# A minibinder against a DUF192 domain-containing protein

The target is a DUF192 domain-containing protein from Breoghania sp.

Target sequence: MEIWLSGVIHMISRRASRTLSAFWLFSAVFALLLMPGSAQQAAQAAEKGGLTIETSTGRHEFEIEFVARAEDRARGLMYRKAVPEGTGMLFDFYREGPVGFWMKNTYVPLDMIFIRENGAVARVEHRTKPLSEKVIPSGVPVRYVLEVVAGTARKLNIQPGDRVVSEFMSAGK

Starting binder: MLTEKERSIMLLFAYVFVQYYESGGRDEEAFREYRKERMPPMPEYKDLFERMTKLLFKELKNQ

This is the structural model for those sequences.
Amino acid sequence: MEIWLSGVIHMISRRASRTLSAFWLFSAVFALLLMPGSAQQAAQAAEKGGLTIETSTGRHEFEIEFVARAEDRARGLMYRKAVPEGTGMLFDFYREGPVGFWMKNTYVPLDMIFIRENGAVARVEHRTKPLSEKVIPSGVPVRYVLEVVAGTARKLNIQPGDRVVSEFMSAGK
Amino acid sequence: MLTEKERSIMLLFAYVFVQYYESGGRDEEAFREYRKERMPPMPEYKDLFERMTKLLFKELKNQ
Repeated sequence: MEIWLSGVIHMISRRASRTLSAFWLFSAVFALLLMPGSAQQAAQAAEKGGLTIETSTGRHEFEIEFVARAEDRARGLMYRKAVPEGTGMLFDFYREGPVGFWMKNTYVPLDMIFIRENGAVARVEHRTKPLSEKVIPSGVPVRYVLEVVAGTARKLNIQPGDRVVSEFMSAGK
Repeated sequence: MLTEKERSIMLLFAYVFVQYYESGGRDEEAFREYRKERMPPMPEYKDLFERMTKLLFKELKNQ
């Protein structure tokens, strides 16, 4: 514990950055908990829609399931028997920040594409190990994560800096 | 001995705290909610996370 604590304190002593806007959103979460699930009831299934990734090899279109509620994000693609090519799941964390993912209860190997609030690909984790409970960090602050079947990112040459566009993302609005 | 899973959890926790702090976050209760939204649900680690949170914010008050 002491070595871990010293390491964390050392990391924060290097540089400090400030954004005051990050903290008012926690109050909004309580308000959302008091609004019993009209959106949940009407859209029990995850919302579905389009997503485009613009890479050096062209524009690549996906049909994705969109999840933003905490319990939907936590389930993700768990228990799925297959994730067809050209489909995936887009996760929204509301604000740019650190996120961690894992492959708990997840049978299909995935590529995890970490996306900044502005729609830029920040990082790609290739071919995650099914059922692994090792946490996979975003490495940098992101708002969105796109999960697709493993091999997709290499096949389409999805790279950091590539642009992701979807009706579910607020980037460029 | 820490397992690979346990090491990854503690490293993610540290990363989440550092990003919260660097974004200007200073409130212990707000950090508890921030962490819960950024990490997978891990009820078996609830006491560990609480202990790590208390240690971090106690150390910050001593600076």

All structures and binding effects here are computed rather than measured, and may be mistaken.

## The binder's first and third helices

The first variant is A14F+Y15D+Y20F+M42E. Binder A14 rests on target W4, and Y15 lies against target P98 and V140, hydrogen-bonding to the backbone of G139 and V140. Binder M42 touches target W102, while Y20 has no stable partner. The predicted effect is negative, so the starting binder remains the parent sequence. The variant finds no reliable pose, perhaps because two carboxylates replace side chains that covered nonpolar surface.

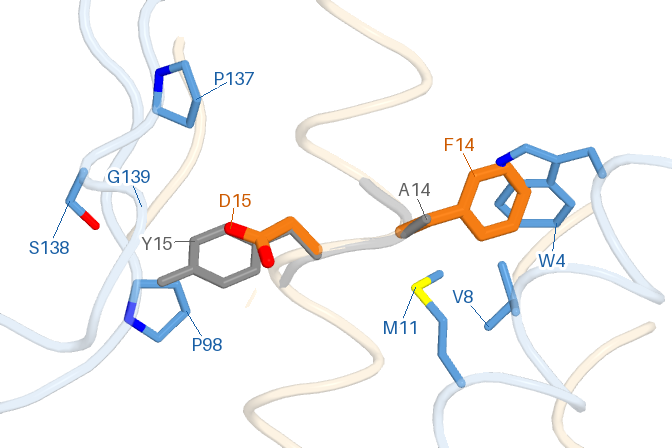
A14F and Y15D, overlaid on the parent's pose near target W4 and P98, with old side chains gray, new ones orange and target residues blue. Only one of the repeated predictions is pictured each time, with dashes for its possible hydrogen bonds; the text counts only contacts that most of the models share.

In Q19V+L56W, binder Q19 starts against target P98, and L56 against W4, L5 and V8 of the target's N-terminal helix. The variant outperforms in silico and becomes the parent sequence. V19 still meets the proline, but W56 has no lasting contact, and in the shifted pose binder M10 and F13 leave target W4. These contacts do not explain the gain.

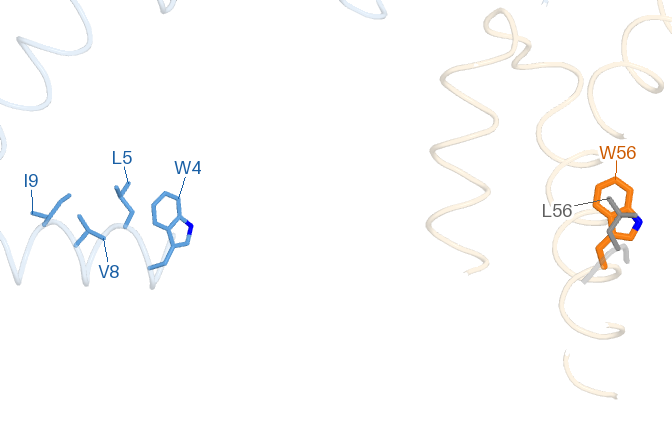
L56W beside target W4, L5, V8 and I9.

Y15A+L55E changes a binder tyrosine resting on target P98 and a leucine now without a regular partner. The predicted effect is strongly negative, and both changes are dropped. No dependable pose emerges. Aromatic rings stack well on proline, so losing the tyrosine is a plausible cause, though the glutamate may also contribute.

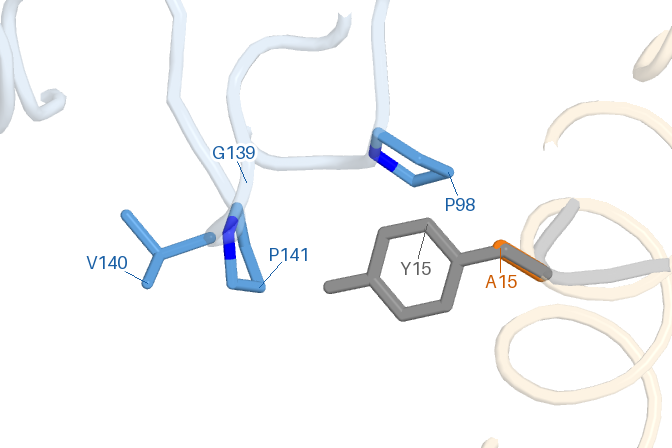
Y15A, overlaid on the parent's pose near target P98 and G139 to P141.

## The target loops around P98 and V135

E4D+E37P+R38E alters three charged binder residues. E4 and E37 form salt bridges with target K134 and R73, respectively. R38 hydrogen-bonds to the backbone of target F93 and R95, leans on P98 and pairs main chains with G100, despite the like charge of nearby R95. This variant underperforms severely in silico and is discarded, with no credible pose. Glutamate cannot donate arginine's hydrogen bonds to backbone carbonyls, and proline may distort the binder's second helix.

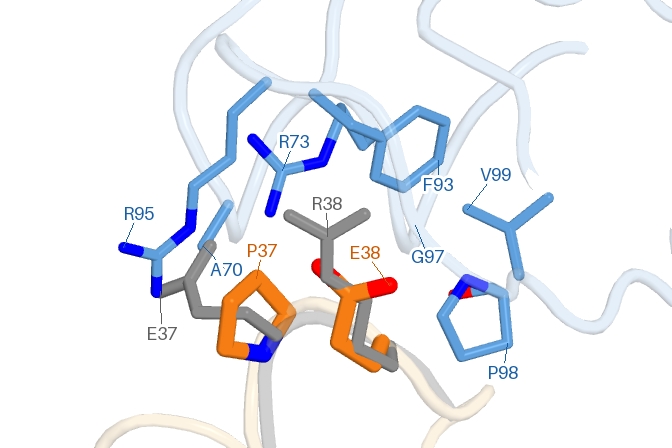
R38E and E37P, overlaid on the parent's pose near target R73, F93, R95 and P98.

Next comes S8Y+V19F+P40W. Binder S8 touches target V135 and hydrogen-bonds to its backbone, V19 meets target P98, and P40 nestles against target G100, F101 and W102. The predicted effect is sharply negative, leaving the parent sequence in place. The complex has no trustworthy arrangement, possibly because three large rings crowd sites occupied by small residues.

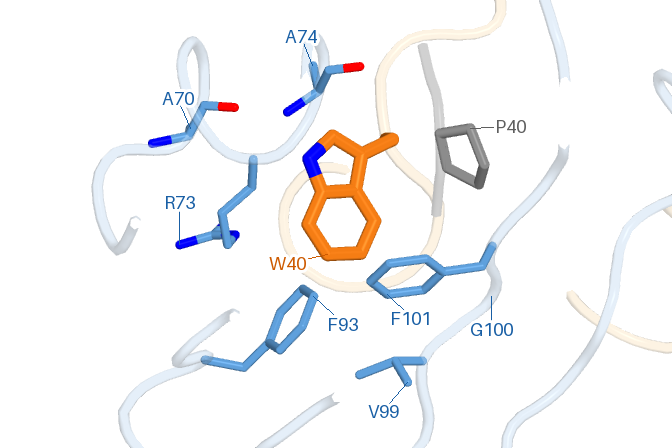
P40W, overlaid on the parent's pose near target A74, G100 and F101.

K5N+V16I+V19N changes a binder lysine salt-bridged to target E133 and two valines that touch target P98. The predicted effect is positive, and all three changes carry forward. N5 lies against target K134 and hydrogen-bonds to the V135 backbone, while I16 and N19 stay on P98. As the pose moves, binder I9 replaces S8 on target V135, binder L12 slides from target G100 to V99, and the binder E37 backbone bonds to target R73. A short amide may suit the exposed main chain better than a flexible lysine, although its contribution is not isolated.

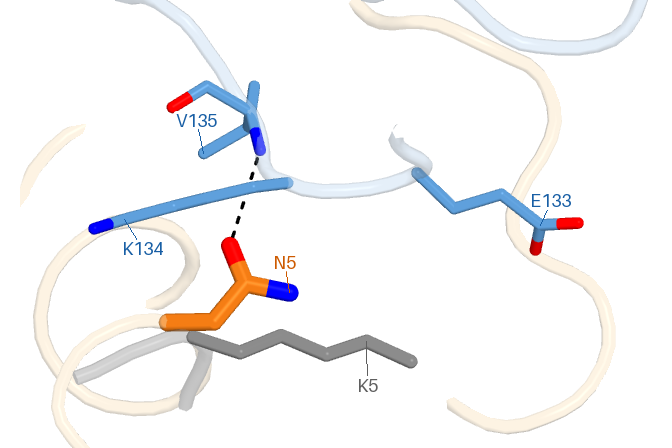
K5N near target E133, K134 and V135, with the old binder overlaid on the new pose.

## The target's N-terminal helix and the interface rim

S8A+W56L replaces two binder residues that lack persistent target contacts. It outperforms in silico and is the new parent sequence. A8 only grazes target V135, but the restored L56 again covers target W4, L5 and V8. The pose adjusts, bringing binder M10, F13 and A14 onto target W4. Leucine probably fits this helix better than bulky tryptophan, so the earlier gain may have come despite L56W, though alanine could also help by stabilizing the binder's own helix.

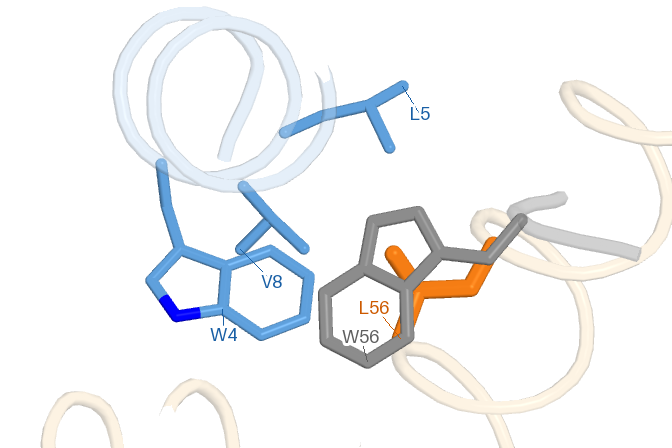
W56L beside target W4, L5 and V8.

In L2Y+A30K+E44K+N62K, binder L2, A30 and N62 have no regular partners, and E44 sits close to target E133, another negative charge. The predicted effect is positive, and the four changes join the parent sequence. Y2 just brushes target M1, and none of the lysines makes a stable contact. Relief of the repulsion with E133 is a reasonable explanation, but remains an inference.

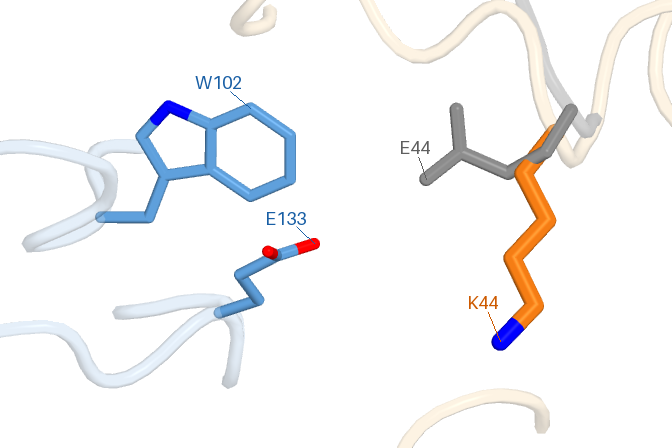
E44K near target W102 and E133.

S23E+M52F+L56M involves binder S23, in slight contact with target R95, along with M52, on target M1 and W4, and L56, on target W4, L5 and V8. The variant underperforms by a wide margin in silico and is set aside. E23 gains a salt bridge to target R95, but F52 and M56 lose their hold, and the altered pose takes binder M10, F13 and A14 off target W4. One exposed ion pair apparently cannot repay the loss of this hydrophobic cluster.

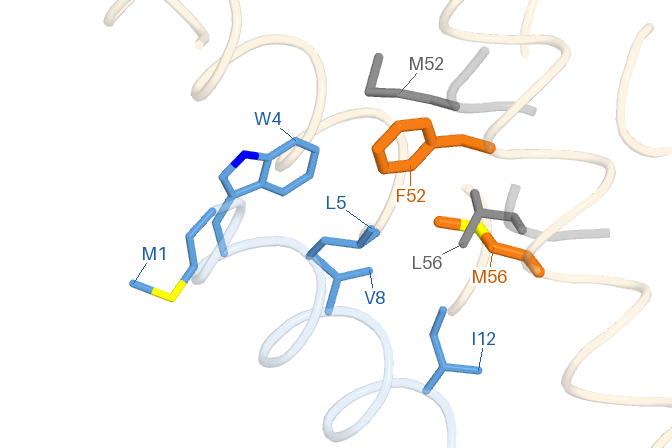
L56M and M52F near target M1, W4, L5 and V8.

## The two sides of the binding site

Y15M+R38M+M52V+E59T spans both the target's helix and its P98 loop. Binder Y15 touches target M11 and P98, while R38 hydrogen-bonds to the backbone of target F93, R95, G97 and P98. Binder M52 covers target M1 and W4, and E59 meets target I9. Here the predicted effect is strongly negative, and nothing is kept. M38 retains packing and the main-chain bond to target G100, but its side chain cannot make arginine's hydrogen bonds. M15 keeps only target P98, V52 scarcely reaches target L5, and T59 loses contact. Binder M10, F13 and F17 also lose contacts with the target helix, so the damage is probably shared.

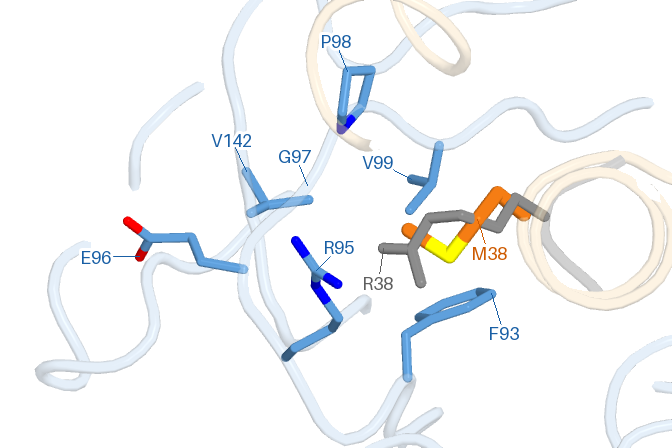
R38M beside the target loop from F93 to V99.

In V18I+Y45H, binder V18 lies against target M11 and R15, and Y45 has no consistent partner. The predicted effect is roughly neutral, so the parent sequence stands. I18 additionally reaches target V8 and I12, while H45 stays unengaged. Binder Y15 loses target M11, and N5 loses a backbone bond to target E133, which may offset the added packing.

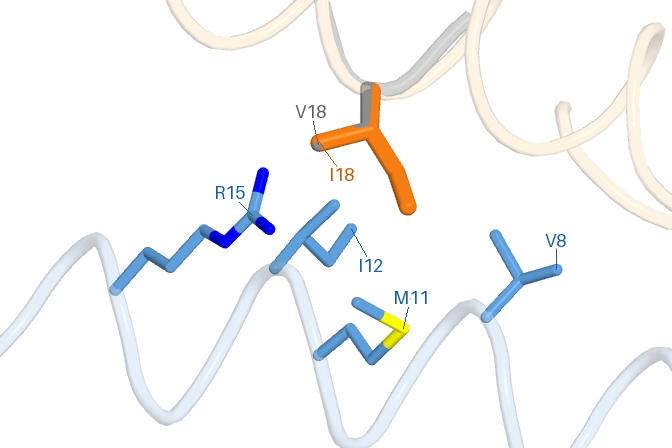
V18I among target V8, M11, I12 and R15.

M10V+L12F+Y15W+R51V follows. Binder M10 touches target M1 and W4, bonding to the latter through its backbone. Binder L12 rests on target V99, Y15 on M11 and P98, and R51 only lightly on M1. In silico the variant underperforms heavily and is not adopted. F12 and W15 spread across more of the target, reaching P137 and P141 respectively, while V10 keeps only W4 packing and V51 touches nothing. The pose shifts, costing binder N5 its backbone bonds and F13 its contact with target W4. The larger rings may lever the helix out of position.

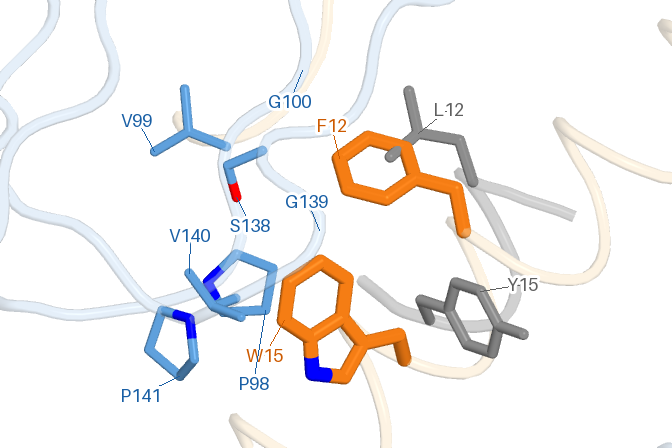
L12F and Y15W near target P98 to G100 and S138 to P141.

M42F+R51V changes a binder methionine lying on target W102 and V135, and the arginine that skims target M1. The predicted effect is about nil, and neither change is retained. F42 keeps both partners and V51 has none. Binder P41 moves from target A74 to W102, and N5 loses its bond to target E133. Position 42 seems to accept either hydrophobic side chain, and R51 appears dispensable.

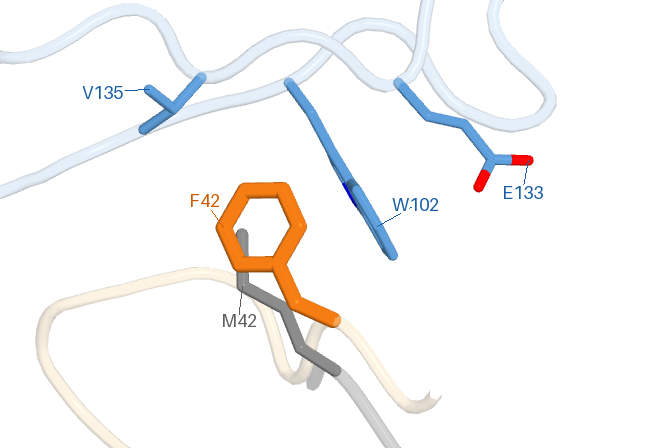
M42F near target W102, E133 and V135.

## The hydrophobic faces of the first helix and the loop

I9L+F13L+F17L puts leucine at three binder positions: I9 on target V135, F13 on target W4, and F17 on target V8 and I12. The predicted effect is severely negative, and the parent sequence is unchanged. No convincing pose is found. Leucine preserves hydrophobicity but not shape, and probably cannot fill the space left by the rings.

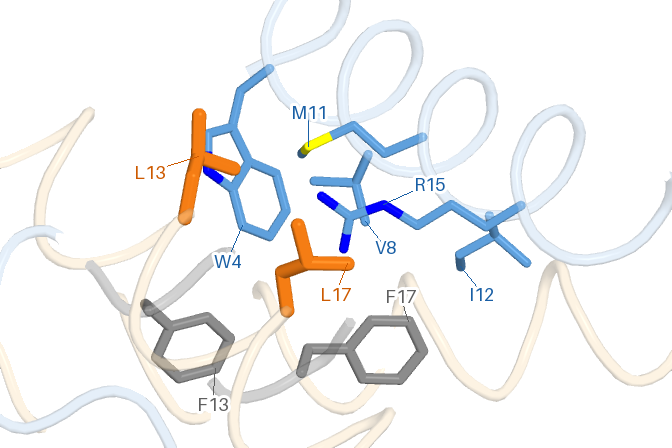
F17L and F13L, overlaid on the parent's pose near target W4, V8 and I12.

With L12Y+P41M, the binder gives up a leucine on target V99 and a proline on target A74. This variant greatly underperforms in silico and is rejected, again without a reliable pose. As with phenylalanine, a ring at position 12 may be too bulky, and removing the proline may loosen the binder's loop.

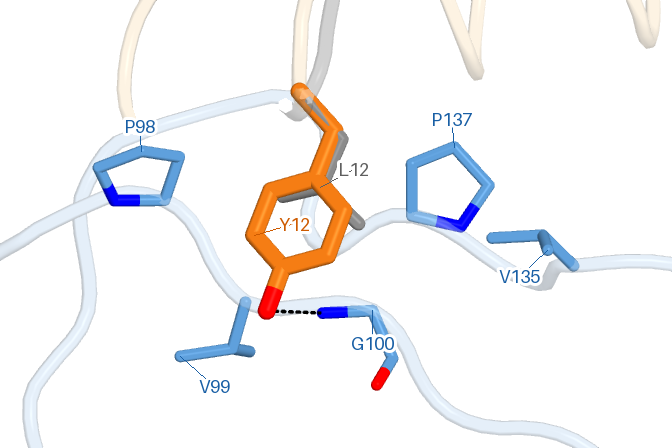
L12Y near target P98, V99, G100, V135 and P137.

In Y21W+S23L+R38F+L56I, binder Y21 touches target I12, and S23 grazes target R95. Binder R38 hydrogen-bonds along the target's P98 loop, and L56 covers target W4, L5 and V8. The predicted effect is negative and large, so the changes are dropped. W21 keeps its partner, L23 makes only glancing contacts, and I56 loses target L5. F38 lies along the loop and retains the main-chain bond to target G100, but the other hydrogen bonds vanish. As with M38, packing seems a poor substitute for them.

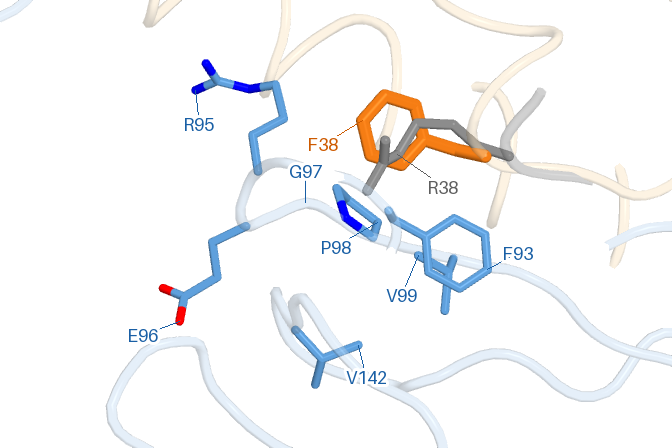
R38F beside the target loop from F93 to V99.

## What the target asks of a binder

The best design is the parent sequence established by L2Y+A30K+E44K+N62K, which also carries K5N, S8A, V16I and Q19N relative to the start. It far outperforms the starting binder in silico, and its interface is predicted with confidence.

Final binder: MYTENERAIMLLFAYIFVNYYESGGRDEEKFREYRKERMPPMPKYKDLFERMTKLLFKELKKQ

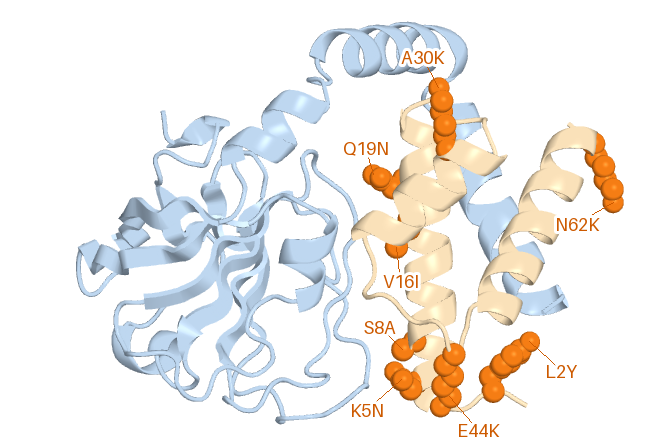
The final complex, with the target pale blue, the binder pale orange and side chains that differ from the start as orange spheres.

Every variant combines changes, so preferences at single positions are inferred. Against the target's N-terminal helix, the predictions favor a close-fitting hydrophobic surface: binder M10, F13, A14, M52 and L56 around target W4, with binder F17, V18 and Y21 along target V8, M11 and I12.

At the target's P98 loop, they favor binder Y15 and I16 on the proline, leucine at 12, and above all arginine at 38 to donate hydrogen bonds to the backbone. All three variants that replace this arginine fare much worse. Binder P40 and P41, followed by methionine or phenylalanine at 42, suit the surface around target A74 and W102. Near target E133 to V135, the predictions favor asparagine at binder position 5, a small residue at 8, isoleucine at 9 and no negative charge at 44.

They disfavor large rings at binder positions 8, 12 and 40, smaller side chains at 13, 15 and 17, and extra contacts gained at the expense of the W4 cluster or the backbone hydrogen bonds.